# A nanobody at the tyrosine of a HigB toxin

A tyrosine on a helix near the end of the chain marked this site, with a patch of strands on one side and a loop-like tail on the other. The target was a bacterial HigB family toxin from a type II toxin-antitoxin system, and the binder was a 123-residue nanobody.

Target sequence: MRIISKKTLKDFYKNPKYIDSKSALESWHKEVLKQDWSNPNEIKEMYRSASIIGDEKVVFNISGNKYRLIVTVNYYAKIVFVKFIETHKQYDKIDIKDL

Starting nanobody: QVQLVESGGGVVQPGRSLRLSCAASGFTDFIYSEGWYRQAPGKQRELVASIKLMTGSTTYADSVKGRFTISRDNSKNTMYLQMNSLKPEDTAVYYCARLSRALGYNAPLYIYWGQGTQVTVSS

This is the structural model for those sequences.
């Protein structure tokens, strides 16, 4: 897969608060570069903890369950678009009941 | 064009059940949670039930606990509210809502609202 972009990953872990995500994000990046995913099931087979949302949206767990990496996948173009990264705690705090 | 559409409202007697549906279409965003709200005449809109999309964690207003159940069918992109043992105090317009984030750099959170469906519980 092509990945757009590694800069988004670097911008996240260059923050000292998130530096412990660096090794796992770099490993994820290297691994995904080797892949040729045609459908969401192939992602789930490789990353069993990943969540598939609406076929094109994928949430990966990074550094165990500490970080969540949100991407979109164009299966025809073989591109993974990195959208954002957040902590599991940040995800839990974002809830309609608290607004 | 994004859309939330409620259905399943109506007039029922006390003690009966209704099932509300919220069908979502046209969304391309990242969903954090969904919920059901209600507004009775002369009152403020209140949360009835909510669900976190990825975890399935649910929250209920105290007034509906044990009677109402929120659920979601991800394959149909549809949320439900099963309302059992209905009381006259449950009479309101029921709205579905979605909390999401656009997929993009520094994208903000949004709350999207349906048009509402009337539920009337009376003898």
């Amino acid at each position: 897969m092509r990945i757009i972009s590694k800069k988004t990953l670097k911008d996240f872990y260059k923050n000292p608060k998130y530096i412990d995500s660096k090794s796992a994000l770099e490993s994820w990046h290297k691994e995904v570069l080797k892949q040729d995913w045609s459908n969401p099931n192939e992602i789930k087979e490789m990353y069993r903890s990943a969540s598939i949302i609406g076929d094109e949206k994928v949430v990966f767990n990074i550094s165990g369950n500490k970080y969540r990496l949100i991407v979109t996948v164009n299966y025809y173009a073989k591109i993974v678009f990195v959208k954002f990264i957040e902590t599991h705690k940040q995800y839990d705090k974002i809830d309609i009941k608290d607004l | 064009q994004v859309q939330l559409v409620e259905s399943g409202g109506g007039v029922v007697q006390p003690g009966r059940s209704l099932r509300l549906s919220c069908a979502a279409s046209g969304f391309t965003d990242f969903i954090y949670s969904e919920g059901w709200y209600r507004q009775a005449p002369g009152k403020q809109r209140e949360l009835v039930a909510s669900i976190k999309l990825m975890t399935g964690s649910t929250t209920y207003a105290d007034s509906v606990k044990g009677r109402f159940t929120i659920s979601r069918d991800n394959s149909k992109n549809t949320m439900y509210l099963q309302m059992n043992s209905l009381k006259p105090e449950d009479t309101a317009v029921y709205y579905c809502a979605r909390l999401s984030r656009a997929l993009g750099y520094n994208a903000p959170l949004y709350i999207y609202w349906g048009q509402g469906t009337q539920v009337t519980v009376s003898s």

Every structure and every effect on binding here was computed by a predictive model, and none was measured. Residues are numbered sequentially along each chain, without an antibody numbering scheme.

In the starting model, that tyrosine, target Y91, was surrounded by binder F30 and Y32 from CDR1 and K52 and M54 from CDR2. CDR3 reached both the target's strands and its tail, I94 to L99. Each round edited the best design so far, called the reference.

## CDR2 beside target Y91 and K97

Round 1 made the CDR2 edit L53S, which seemed to leave predicted affinity higher. The leucine had only grazed target Y91, and the serine did the same, so the contacts did not explain the gain. Serine may have suited the local shape of the loop better. The edit was carried forward in the new reference.

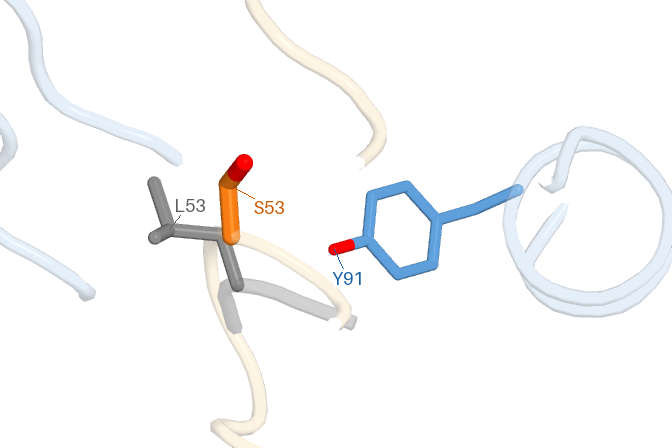
L53S beside target Y91, with the old side chain in gray, the new one in orange and the target residue in blue. Only one of the repeated predictions is pictured each time, with dashes for its possible hydrogen bonds; the text counts only contacts that most of the models share.

Round 2 brought T59W, also in CDR2, and in its presence modelled binding appeared about the same. Tryptophan lay against target K97, as threonine had. In the framework, binder L47 gained contact with target I96, while binder Y37 lost its hydrogen bond to that residue's backbone. The large ring brought no evident benefit, and the reference kept T59.

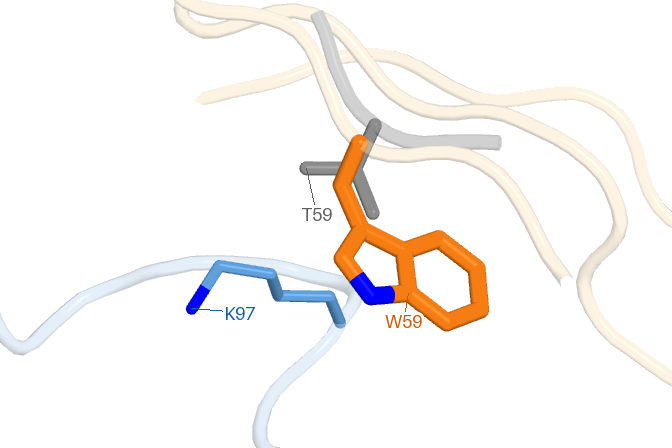
T59W shown with target K97.

Round 3 tried T59A, which was classed as neutral for predicted affinity. Alanine still reached target K97, despite having only a methyl group. With small, medium and large side chains faring alike, this contact probably demanded little of the residue making it. The threonine stayed.

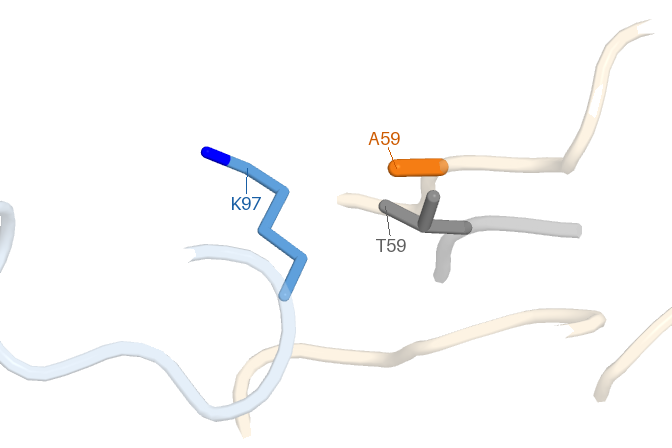
T59A shown with target K97.

In round 4, S53I seemed to leave computed affinity where it was. The new isoleucine brushed target I53 as well as Y91. Elsewhere, the backbone of binder D29 gained a hydrogen bond to target K57, binder M54 reached target S51, and binder L103 lost contact with K57. Since isoleucine is as bulky and nonpolar as leucine, serine's earlier advantage was hard to attribute to size or polarity alone. The reference kept S53.

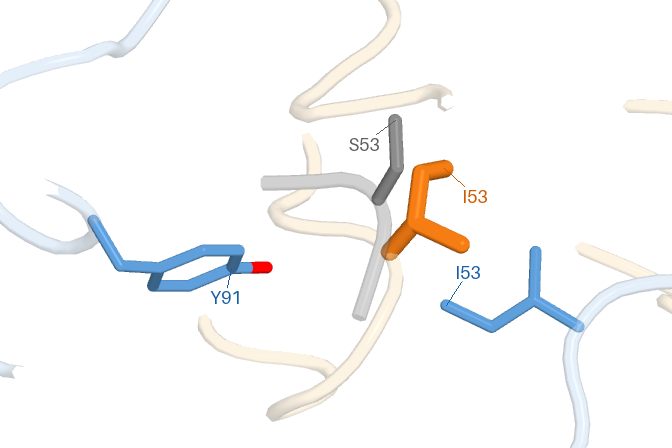
Binder edit S53I with target I53 and Y91.

Round 5 introduced M54L in CDR2, and predicted binding appeared enhanced. Like methionine, leucine rested against target I53, V59, R68 and Y91, with its backbone hydrogen-bonded to Y91. The partners were unchanged, so any explanation is an inference: leucine is branched and less flexible, and may have settled onto this largely nonpolar patch at a smaller cost in freedom of movement. L54 joined the reference.

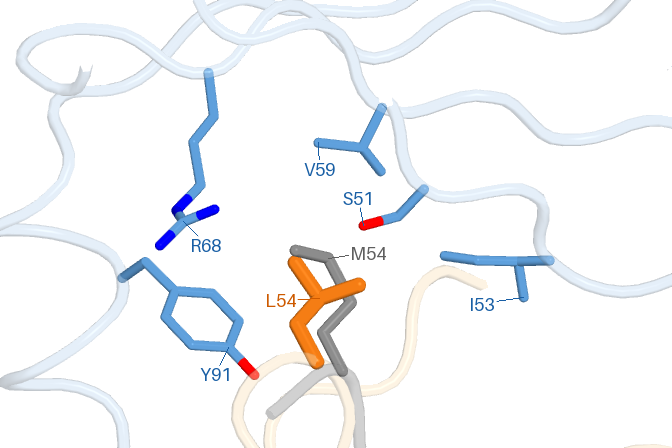
M54L among target S51, I53, V59, R68 and Y91.

## CDR1 and CDR3 along the tail and strands

Round 6 made the CDR1 edit S33R, which the prediction classed as strongly affinity-reducing. Serine had sat against target D95 and I96 and hydrogen-bonded to the I96 backbone. Arginine instead touched target I94 and bonded to the backbones of Y91 and I94. Binder K52 lost those very bonds, along with its contact with target D95, and formed a salt bridge with target D92. The long arginine apparently displaced a well-placed lysine while abandoning the serine's own job. S33 was retained.

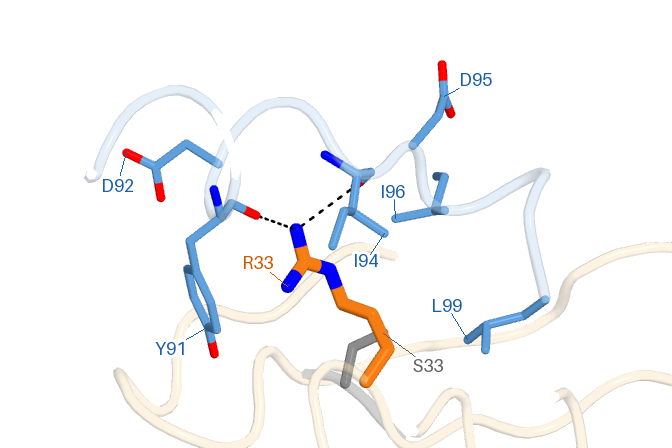
S33R with target Y91, D92, I94, D95, I96 and L99.

In round 7, the CDR3 edit L103R seemed to leave predicted affinity far lower. Leucine had leaned on target K57 and K83, whose long side chains offer nonpolar surface beneath their charged tips. Arginine kept K83, lost K57 and hydrogen-bonded to the backbone of target V82.

The change spread. Binder G104 gained a backbone bond to target K83, binder Y32 reached target F84, and binder S33 traded packing against target D95 for a hydrogen bond. Meanwhile, binder F30 lost target I53, and the Y32 backbone lost a bond it made to target Y91 in the reference. A positive charge beside the lysines may have driven this shift, and the edit was dropped.

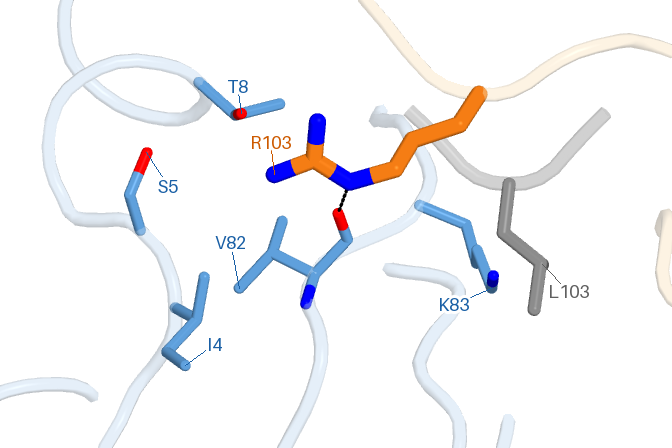
L103R, with the old binder laid onto the new pose, near target I4, S5, T8, V82 and K83.

Round 8 placed L99D in the binder's CDR3, and computed binding appeared largely unaffected. Leucine had contacted target I94, D95, I96 and L99, whereas aspartate kept only I96. Other binder residues perhaps made up the difference: Y37 reached target L99, S50 reached target I96, and the T28 backbone bonded to target K57. The reference kept its leucine.

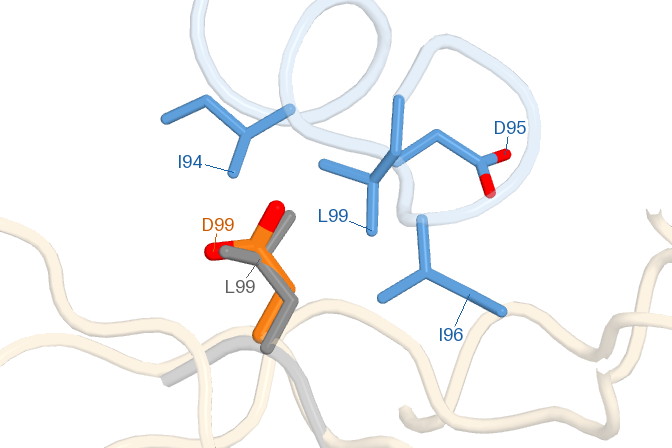
Binder edit L99D with target I94, D95, I96 and L99.

Round 9 tested Y32L in CDR1, classed as sharply reducing predicted affinity. Tyrosine had hydrogen-bonded to target E86, nestled against E86, Y91 and I94, and bonded to Y91 through its backbone. With leucine, the nanobody could not be placed reliably on the target, leaving no new contacts to interpret. Leucine lacks both the flat ring and the hydroxyl, and either loss could have mattered. Y32 stayed.

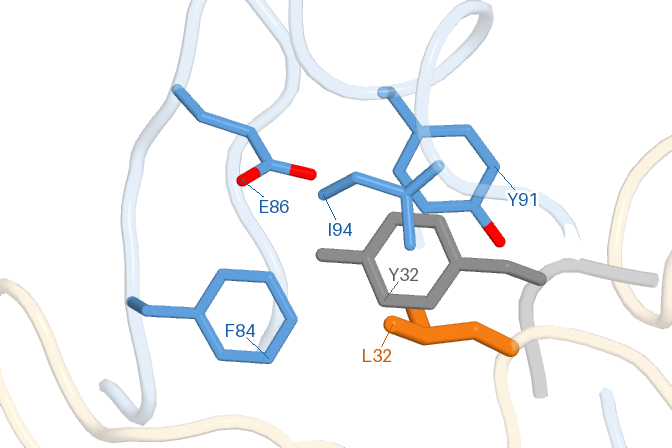
Y32L with target F84, E86, Y91 and I94.

In round 10, L103G seemed to leave modelled affinity much lower. Glycine gave up the leucine's contacts with target K57 and K83 and only skimmed target F84. Both replacements at this position had now lost K57, which suggested that a nonpolar side chain spanning the lysines helped seat CDR3. Glycine may also have loosened the loop. The reference retained L103.

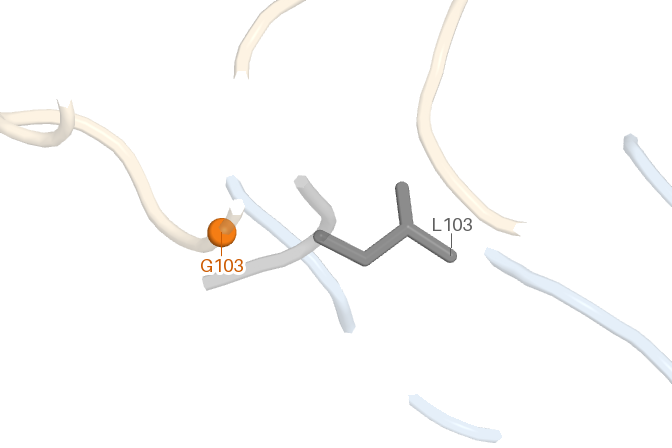
L103G, with the old binder laid onto the new pose and no target residue close enough to draw.

## CDR1 and CDR2 around target K57 and Y91

Round 11 brought T28V in CDR1, and with it predicted binding appeared essentially unchanged. Threonine had made only glancing contact with target K57, while the similarly shaped valine bonded to it through the backbone. Such a bond needs no particular side chain, and here it brought no clear advantage. T28 remained.

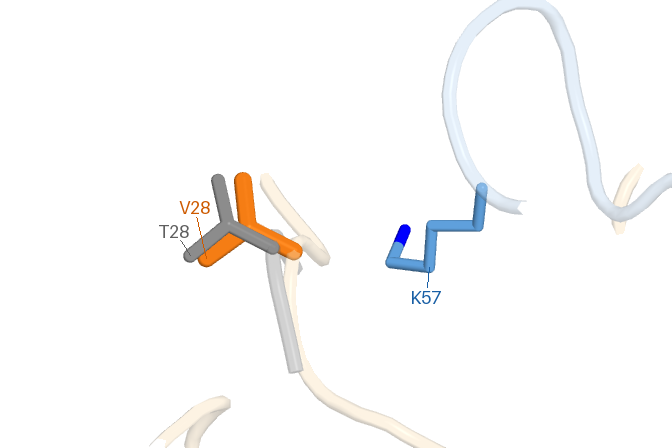
T28V beside target K57.

Round 12 made the CDR2 edit T55D, computed to be strongly affinity-reducing. Threonine had lightly touched target R68 and Y91. Aspartate held no consistent contact, even with that arginine nearby, and binder Y32 lost its backbone bond to target Y91. The charge may have been costly to accommodate without a partner, or the loop may have changed shape. The edit was not kept.

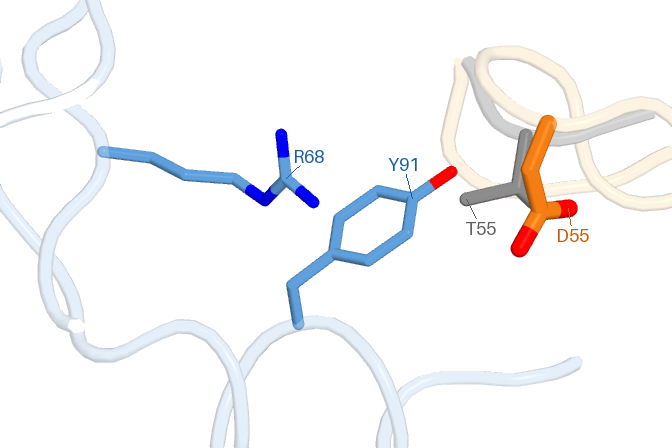
T55D with target R68 and Y91.

In round 13, the CDR1 edit I31V seemed to leave predicted affinity higher. Both side chains merely grazed target Y91, but the backbone of binder D29 gained a hydrogen bond to target K57. Trimming the residue between binder F30 and Y32 may have let the loop settle more comfortably. The new bond was unlikely to be the whole explanation, since it had also appeared with S53I without a gain. V31 was carried forward.

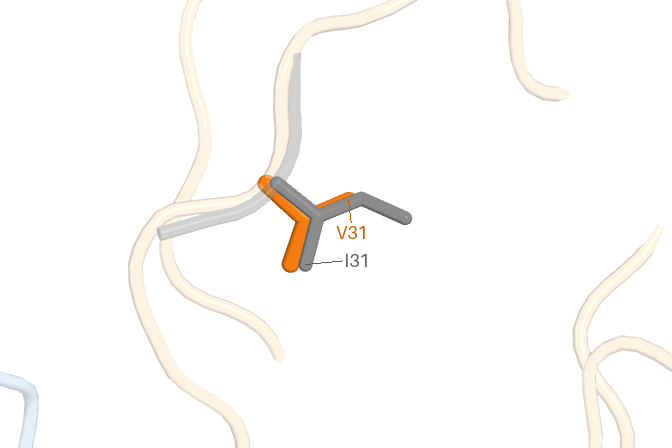
I31V, with no target residue close enough to draw.

Round 14 applied S33R to this updated reference, and modelled binding appeared greatly diminished. Arginine now touched target I96 and bonded to the backbones of Y91, D92 and I94, but lacked serine's bond to the I96 backbone. Binder K52 again lost its hold on target Y91, I94 and D95. The repetition supported the idea that arginine competed with the lysine for the same stretch of backbone. S33 stayed.

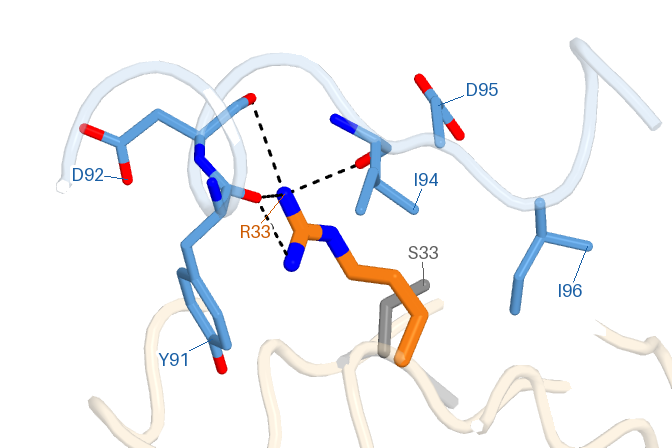
S33R with target Y91, D92, I94, D95 and I96.

## The strand surface and the tip of the tail

Round 15 tried Y105D in CDR3, classed as neutral for computed affinity. Tyrosine had brushed target K83 and F84, and aspartate brushed only K83, forming no salt bridge. This position was probably too peripheral for either a ring or a charge to count for much. The reference was unchanged.

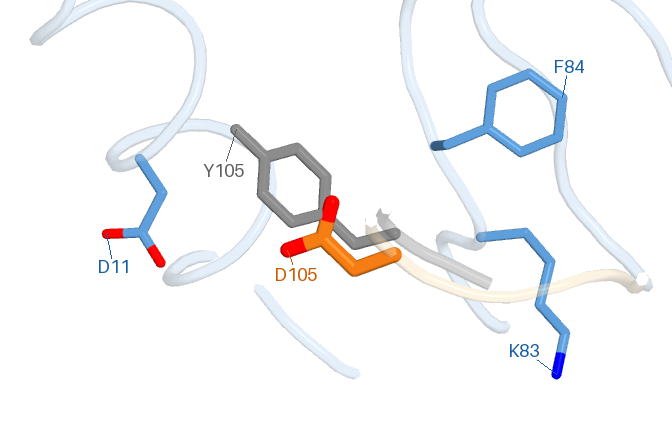
Y105D with target D11, K83 and F84.

In round 16, the CDR2 edit L54Y seemed to leave predicted affinity far lower. Leucine had fitted against target V59, R68 and Y91. Tyrosine kept the backbone bond to Y91, but its side chain instead met target I53 and hydrogen-bonded to target S51. Binder Y32 also lost its backbone bond to Y91. The ring was probably too long and rigid for a space that had accepted methionine and favored leucine, and L54 was retained.

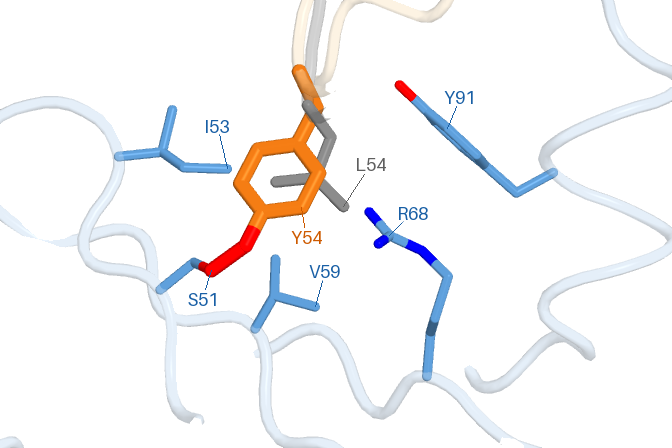
L54Y among target S51, I53, V59, R68 and Y91.

Round 17 introduced I111V in CDR3, and in its presence computed binding appeared much the same. Isoleucine had touched target I96 and L99, while the shorter valine reached only the latter. Binder W113 gained contact with target L99 as binder L99 lost it, and binder S33 gained a hydrogen bond to target D95. The tail's tip apparently accepted several packing arrangements. The reference kept I111.

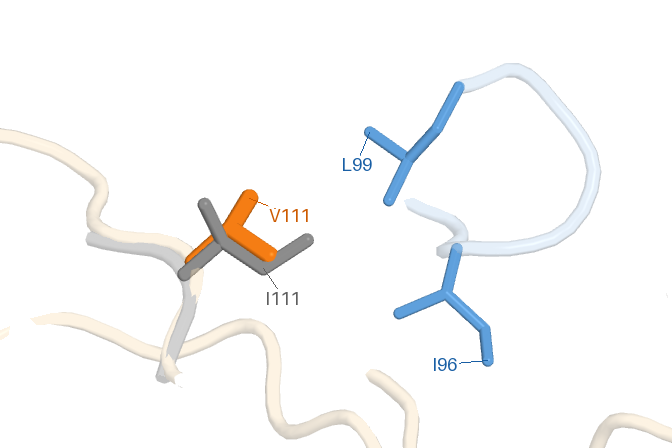
I111V with target I96 and L99.

## The interface as a whole

The best design combined I31V, L53S and M54L. Its predicted binding was far better than that of the starting nanobody, although confidence in the modelled interface was only moderate.

Final nanobody: QVQLVESGGGVVQPGRSLRLSCAASGFTDFVYSEGWYRQAPGKQRELVASIKSLTGSTTYADSVKGRFTISRDNSKNTMYLQMNSLKPEDTAVYYCARLSRALGYNAPLYIYWGQGTQVTVSS

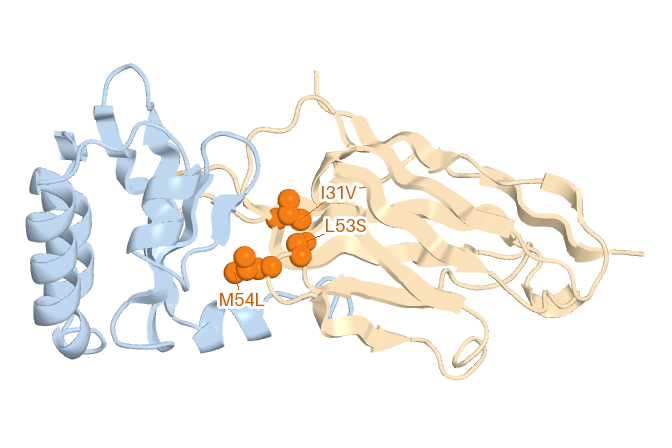
The whole final complex, with the target in pale blue, the binder in pale orange and the side chains that differ from the start as orange spheres.

The predictions favored a binder fitted closely around target Y91. That meant tyrosine at binder position 32 to reach target E86, leucine at 54 against target V59 and R68, and a small serine at 33 that left binder K52 free to bond with the target's backbone. Leucine at 103 was favored across target K57 and K83. Binder F30 covered the nonpolar strand patch, though no edit tested it.

Beside this core, the models preferred valine at binder position 31, serine or isoleucine over leucine at 53, and threonine at 55. Positions 28, 59, 99, 105 and 111 tolerated the replacements tried. The choices to avoid were arginine at 33, leucine at 32, tyrosine at 54, aspartate at 55, and arginine or glycine at 103. Several of those made new hydrogen bonds, but the predictions favored modest edits that preserved the existing network around target Y91.